Binder mutations against a Paenibacillus MerR family regulator

The target was a MerR family DNA-binding transcriptional regulator from an unclassified Paenibacillus, possibly just one domain of it.

Target sequence: MDYRPKNLGEKYGLSASTLRNYEAKGLMPPADRSSNGYRMFTERHEAYLACIQAMAPAFGMDVTSEVMHCLGRNELDDAMWIVRD

Starting binder: MYKELIREYIKNPEKREEVLEKLKNLIKNGTKEEIRELAEALGEVFEEEGPDFELWNEIVDFYRKIHPVDKKEDRELIADFIGGFARVISKLQQ

This is the structural model for those sequences.
């Protein structure tokens, strides 16, 4: 897949501003930079978005955000405690 | 075992629709235990083979369509899917 922000946003039905907001709030890692300085996502970034998409309708964004912050810190056990609680 | 169905989807593009329909039928008609087993298998195969985001999105979107009225039970089974995928995210960060 071409991981330019526009293409990833279109795949998940999200605006560019929503993706930047997710980055700013720490719900996903910051975009990588290409050799030319352009923002580029990776498979890792898509994994975060796919997780958010699965969680938000069922748990709401507050719980989803808490879980995603734990995953960003690689605190898997804490993330799963929140999901199971 | 559901792992082989999931591997078949990933490795055989021409069989994708057929396998997806089998997985959707399990979600629609399966017991809670069978759906939990599917969620675990999905995570395990994604750890082994890498994530297939199209399959993930199809399964989760379909699950939510079928189980919209059982909010607590929906959250418990969604948690099982999330548990598998969280391990995949952790692996991708390493």
């Amino acid at each position: 897949m071409d991981y330019r922000p526009k293409n990833l946003g279109e795949k998940y039905g999200l605006s560019a501003s929503t993706l930047r907001n997710y980055e700013a709030k720490g719900l996903m890692p910051p975009a990588d930079r290409s050799s030319n300085g352009y923002r580029m996502f990776t498979e890792r970034h898509e994994a975060y978005l796919a997780c958010i998409q699965a969680m938000a309708p069922a748990f709401g964004m507050d719980v989803t955000s808490e879980v995603m912050h734990c995953l960003g810190r690689n605190e898997l056990d804490d993330a799963m405690w929140i999901v199971r609680d | 075992m559901y792992k082989e169905l999931i591997r078949e989807y990933i490795k055989n593009p021409e069989k994708r629709e057929e396998v997806l329909e089998k997985l959707k039928n399990l979600i629609k008609n399966g017991t809670k235990e069978e759906i939990r087993e599917l969620a675990e298998a999905l995570g395990e195969v994604f750890e082994e083979e890498g994530p297939d985001f199209e399959l993930w999105n199809e399964i989760v979107d379909f699950y939510r369509k079928i189980h919209p009225v059982d909010k607590k039970e929906d959250r418990e089974l969604i948690a099982d899917f999330i548990g598998g995928f969280a391990r995949v995210i952790s692996k991708l960060q390493q």

All structures here were computed, and every effect on binding was inferred from those models rather than measured.

Trial 1. Modelling of G83L indicated impaired binding relative to the starting design, the first parent. The glycine, in the binder's fifth helix, only grazed target M80, whereas leucine lay against target M80, V83 and R84. The extra contact brought no benefit, perhaps because the helix sat too close to the target here to take a side chain comfortably.

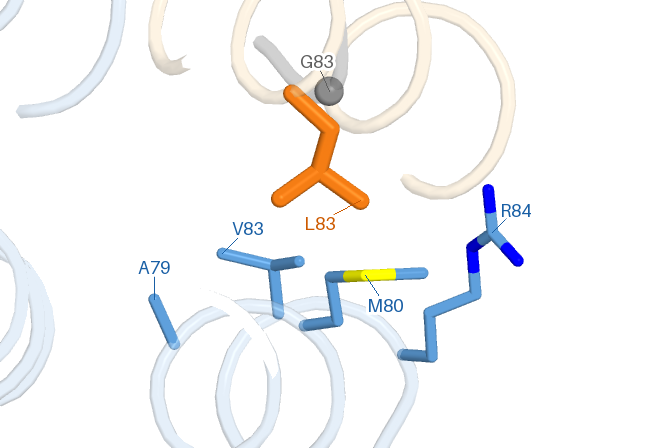
G83L beside target M80, V83 and R84, with the old side chain in gray, the new one in orange and target residues in blue. In every panel, a dashed line is a polar contact in that particular model; a bond that most other predictions lack is treated as absent in the text.

Trial 2. With S90Q, further along the same helix, binding was predicted to strengthen. Serine had hydrogen-bonded to target N74. The longer glutamine rested against N74 and reached the backbone of target L71 for a hydrogen bond, although binder F85 lost touch with target C51. Greater reach plausibly accounted for the gain, and Q90 was carried forward.

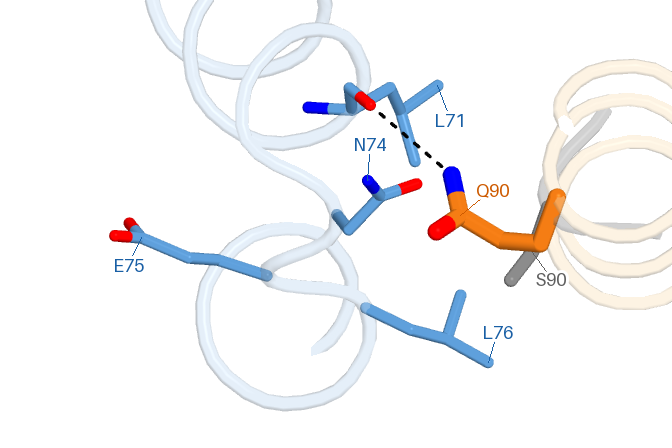
S90Q with target L71, N74 and L76.

Trial 3. Q93V probably left the binder less tightly bound, according to the prediction. Near the binder's C-terminus, glutamine had hydrogen-bonded to target R44, Y48 and N74 and to the L71 backbone. Valine, with no polar side-chain atoms, kept only a contact with R44, and binder A86 also came away from target L71. This site appeared to need a hydrogen-bonding group, so the parent was kept.

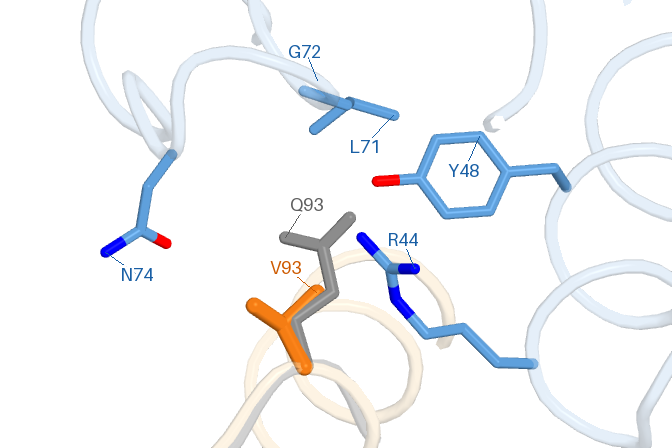
Q93V among target R44, Y48, L71 and N74.

Trial 4. After F85M and Q93N together, the modelled binder held the target more tightly than the parent did. Phenylalanine at 85 had covered target A47 and A50, while methionine touched only A47. Asparagine at 93 kept all four of glutamine's hydrogen-bond partners but packed against target N74 instead of R44 and Y48. Elsewhere, binder N57 settled against target Y12, and binder Q90 stopped packing against N74. This trial alone could not divide the credit, and both mutations entered the parent.

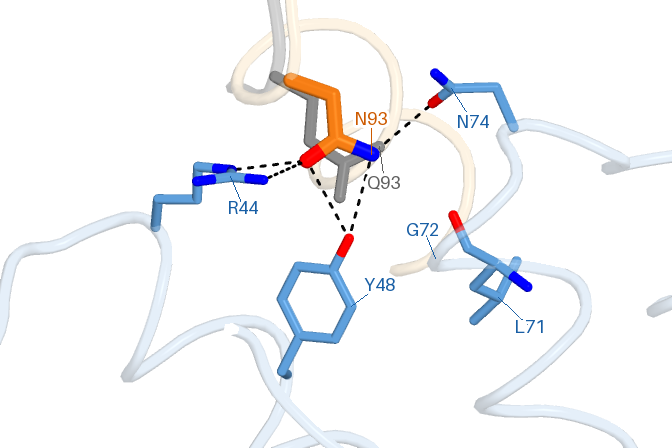
Q93N with target R44, Y48, L71 and N74.

Trial 5. In predicted binding, I78Y made the binder superior to the parent. Isoleucine, early in the fifth helix, had touched only target F59. Tyrosine spread across target A54, A58 and F59 and hydrogen-bonded to the A54 backbone. Small alanines leave room for a ring, and the hydroxyl presumably anchored it. Several other contacts shifted, with binder R75 gaining a hydrogen bond to the backbone of target V83 and binder I82 trading target C51 for V83. Y78 was retained.

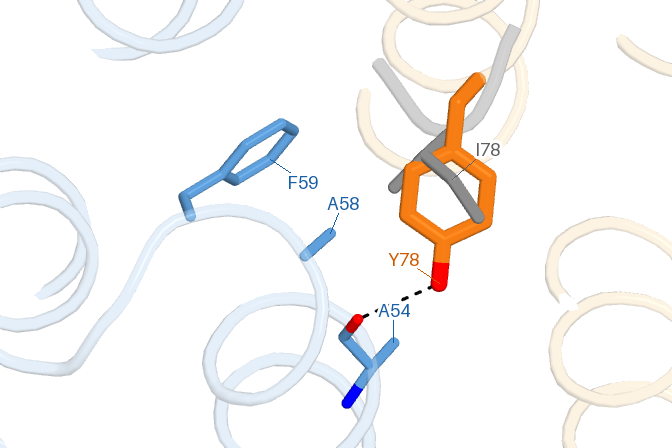
I78Y against target A54, A58 and F59.

Trial 6. N93Q, which restored the original residue, was expected to weaken binding. Glutamine still hydrogen-bonded to target Y48 and N74, but it lost asparagine's bonds to target R44 and the L71 backbone, and binder V60, Y78 and I89 each shed a contact. In this background the shorter amide seemed the better fit, suggesting that Q93N had contributed in trial 4. N93 stayed.

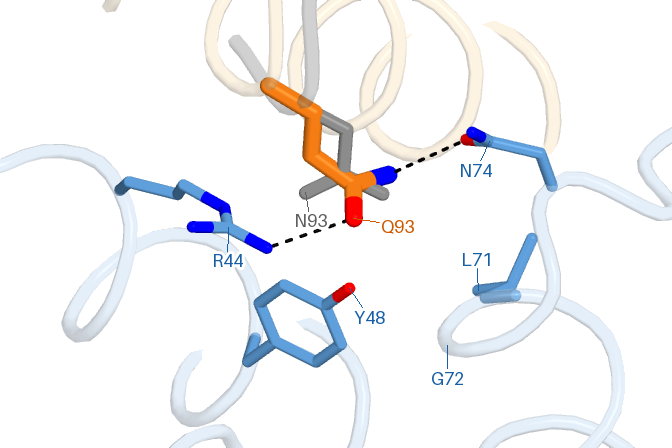
N93Q with target R44, Y48, L71 and N74.

Trial 7. For G83P, the models pointed to impaired binding. Proline pressed against target M80, which glycine had only brushed. Binder A86 also met M80, but R75 lost its bond to the target backbone and binder A79 left target R84. Proline can distort a helix, yet leucine had also done worse here, so lack of room was the simpler shared explanation. The glycine remained.

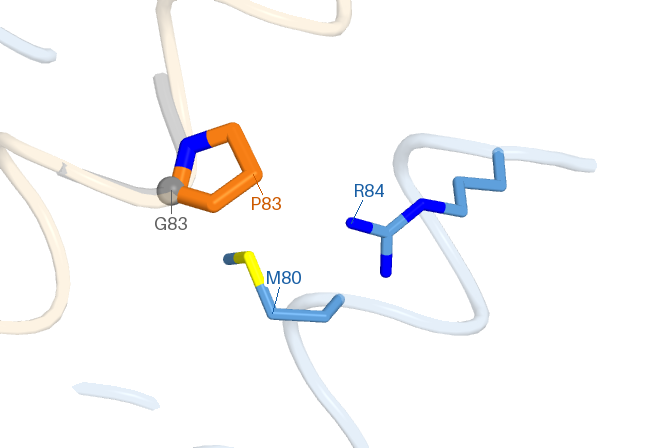
G83P next to target M80 and R84.

Trial 8. With Q90M in place, predicted binding persisted essentially unchanged. Methionine gave up glutamine's hydrogen bond to the target L71 backbone and lay against target L71, N74 and L76, while binder R75 lost its backbone bond. A long side chain, polar or not, apparently served at this position. The parent kept Q90.

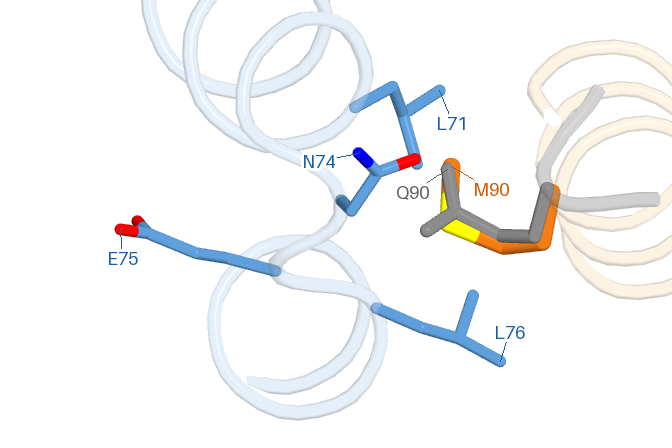
Q90M with target L71, N74 and L76.

Trial 9. I82A was predicted to leave the binder far less tightly bound and was discarded. Isoleucine, in the middle of the fifth helix, had sat against target M55 and V83, and alanine reached only M55. Binder R75 and Y78 both lost their hydrogen bonds to the target backbone, and new contacts from W56, R64 and V69 did not compensate. The truncation likely left a hydrophobic cavity and unsettled the surrounding interface.

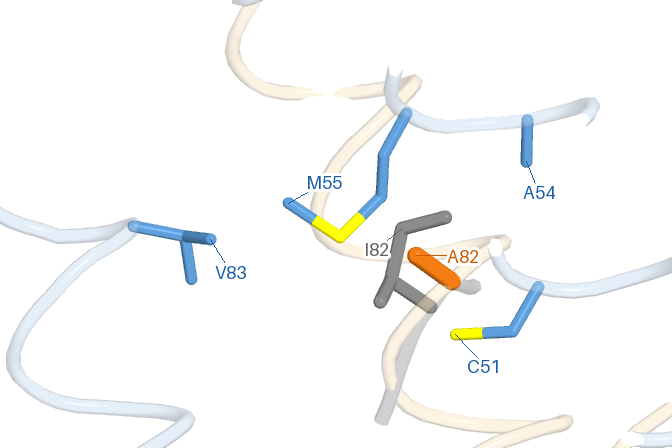
I82A facing target C51, A54, M55 and V83.

Trial 10. After A79W, the binder's computed grip was looser than the parent's. Alanine had fitted against target V83 and R84, whereas tryptophan reached target V67, A79, M80 and V83. Two salt bridges disappeared, binder E54 to target K11 and binder D80 to target R84, as did the contact of binder I82 with V83. The large ring seemed to have been accommodated at the expense of the existing fit, and it was not kept.

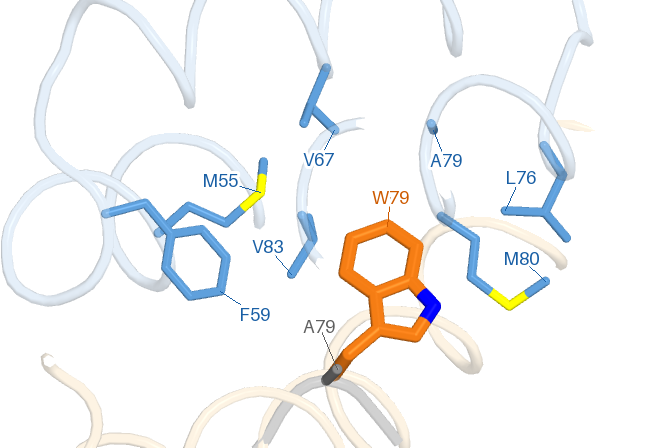
W79 of the binder, from A79W, among target V67, A79, M80 and V83.

Trial 11. D80E put the binder roughly on par with the parent in predicted binding. Either acid formed the salt bridge with target R84, whose long, flexible side chain could presumably adapt to the extra methylene. Binder W56 gained a contact with target A54, and binder A79 lost one with R84. The parent retained D80.

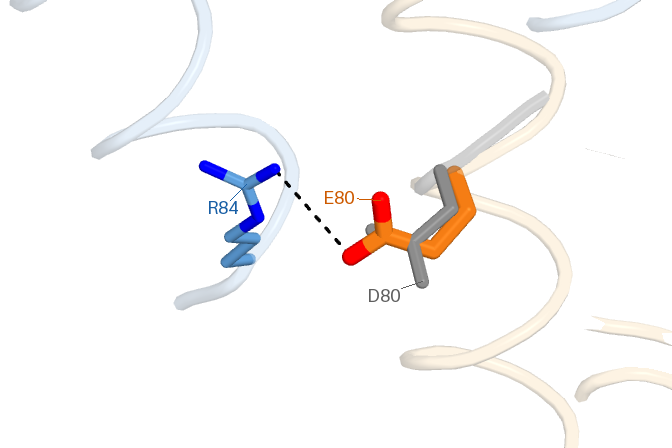
D80E opposite target R84.

Trial 12. E54W together with I82D was expected to weaken binding severely. In the parent, E54 in the fourth helix paired with target K11, and I82 lay against target M55 and V83. The double mutant could not be placed on the target with confidence, so its contacts could not be read. A charge in the hydrophobic site already sensitive to I82A was the likelier culprit, though the tryptophan could not be cleared. Neither mutation was kept.

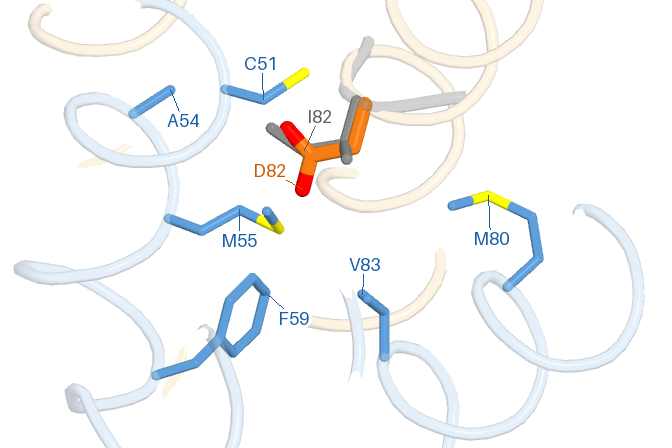
I82D with target C51, M55, F59, M80 and V83.

Trial 13. Modelling of E54A showed largely unaltered binding. The salt bridge to target K11 was lost, and alanine made no consistent contact in its place. The ion pair seemed to be worth little, as is common when water competes for both charges. E54 stayed in the parent.

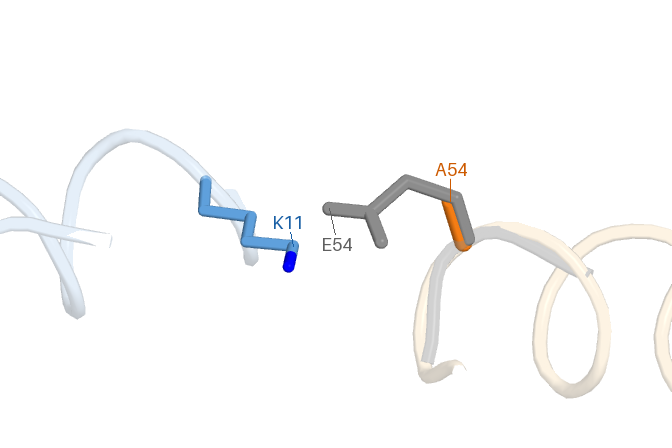
E54A near target K11.

Trial 14. With I89H, predicted binding weakened sharply. Isoleucine, late in the fifth helix, had nestled among target A47, Y48, C51 and L71. Histidine hydrogen-bonded to Y48 and still touched L71 but lost A47 and C51, while binder V60, I82 and M85 each gave up a contact. A flat, polar ring was probably a poor match for this mostly hydrophobic pocket, even with the new bond. I89 remained.

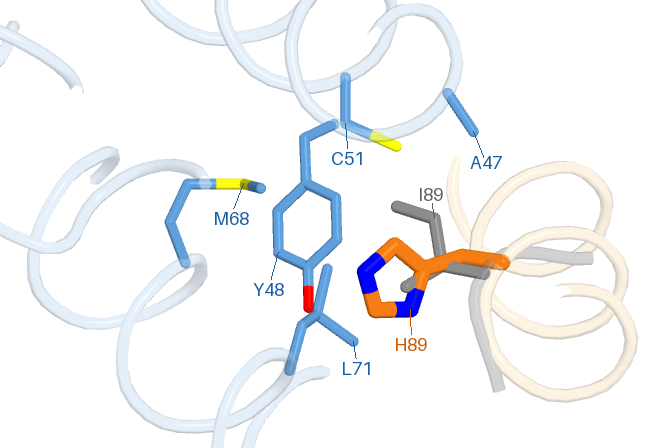
I89H among target A47, Y48, C51 and L71.

Trial 15. R75F probably made for looser binding in the models. Arginine, at the start of the fifth helix, had lain against target F59 and hydrogen-bonded to the target V83 backbone. Phenylalanine touched target F59, V83, R84 and D85 without that bond, and binder I82 lost contact with V83. The ring may have disturbed the neighbouring packing, and the mutation was dropped.

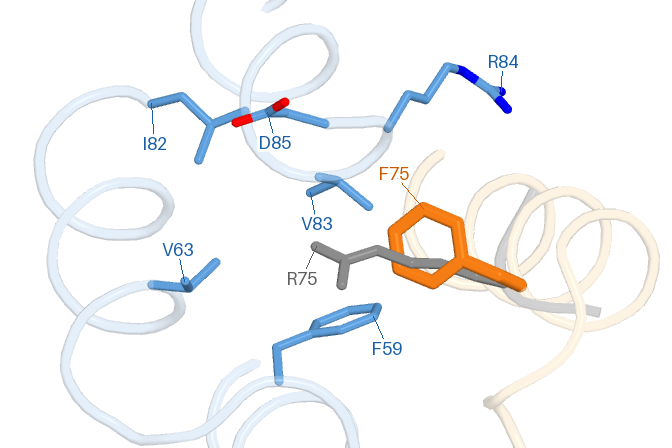
R75F with target F59, V83, R84 and D85.

Trial 16. After E54Q and R75N, the modelled binder held on about as tightly as the parent. Glutamine made no lasting contact in place of the salt bridge to target K11, and asparagine only skimmed target F59, without arginine's backbone bond. That bond therefore looked dispensable, which made bulk a more likely explanation for the R75F result. The parent was unchanged.

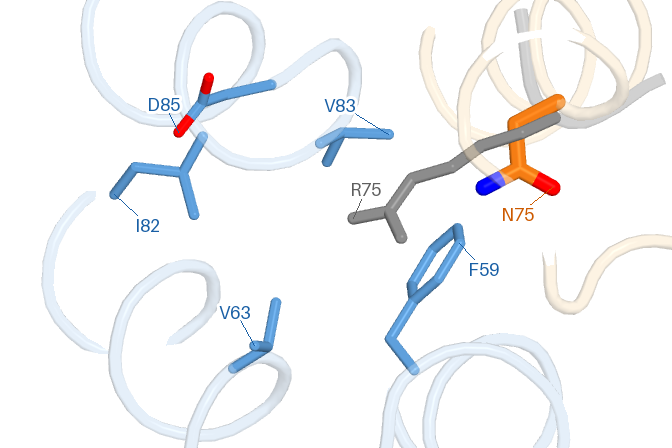
R75N near target F59 and V83.

Trial 17. E54Q alone left the binder on par with the parent in predicted binding. As with alanine, the link to target K11 vanished and nothing stable replaced it. This suggested that both mutations in trial 16 had been near neutral, rather than cancelling each other. E54 was again retained.

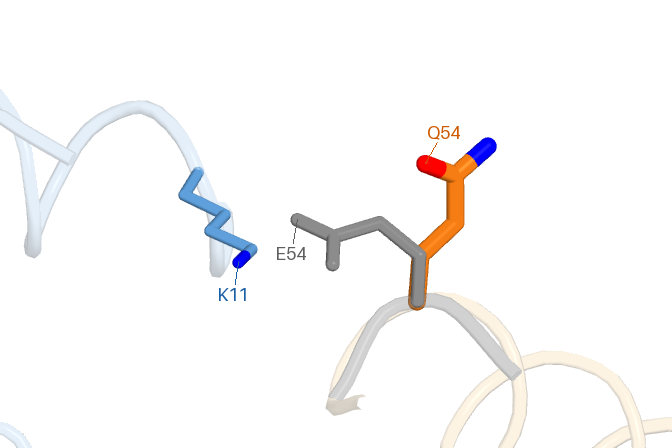
E54Q near target K11.

Trial 18. V60I was expected to leave binding about as it was. In the fourth helix, valine and isoleucine both rested against target A54, though with isoleucine binder Y78 no longer packed on that residue. The added carbon found no new partner, and the parent kept V60.

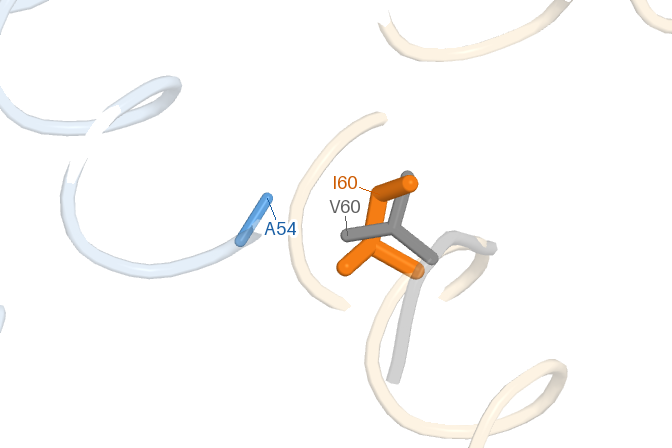
V60I against target A54.

The best design was the one from trial 5, carrying I78Y, F85M, S90Q and Q93N. It had a confidently modelled interface and was predicted to bind far better than the starting design.

Final binder: MYKELIREYIKNPEKREEVLEKLKNLIKNGTKEEIRELAEALGEVFEEEGPDFELWNEIVDFYRKIHPVDKKEDRELYADFIGGMARVIQKLNQ

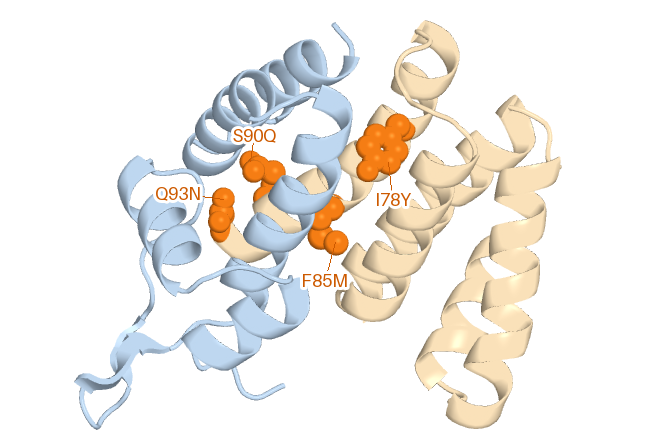
The final complex, with the target in pale blue, the binder in pale orange and the side chains that differ from the start as orange spheres.

The predictions favored a binder whose fifth helix carried the interface. Binder positions 82 and 89 needed substantial hydrophobic side chains, with isoleucine best among those tried, one against target M55 and V83 and the other among target A47, Y48, C51 and L71. Tyrosine at 78 suited target A54, A58 and F59. At 93, an amide, preferably asparagine, linked target R44, Y48, N74 and the L71 backbone, while 90 favored the reach of glutamine or methionine. Methionine at 85 was acceptable but was never tested alone.

The models were more permissive about the charge at binder position 54, acid length at 80, arginine or asparagine at 75, and valine or isoleucine at 60. They argued against shrinking 82 or, less certainly, charging it, and against histidine at 89 or valine at 93. They also favored keeping G83 and A79 small and avoiding phenylalanine at 75, since larger or ring-shaped replacements at these positions touched more of the target yet were predicted to bind less well.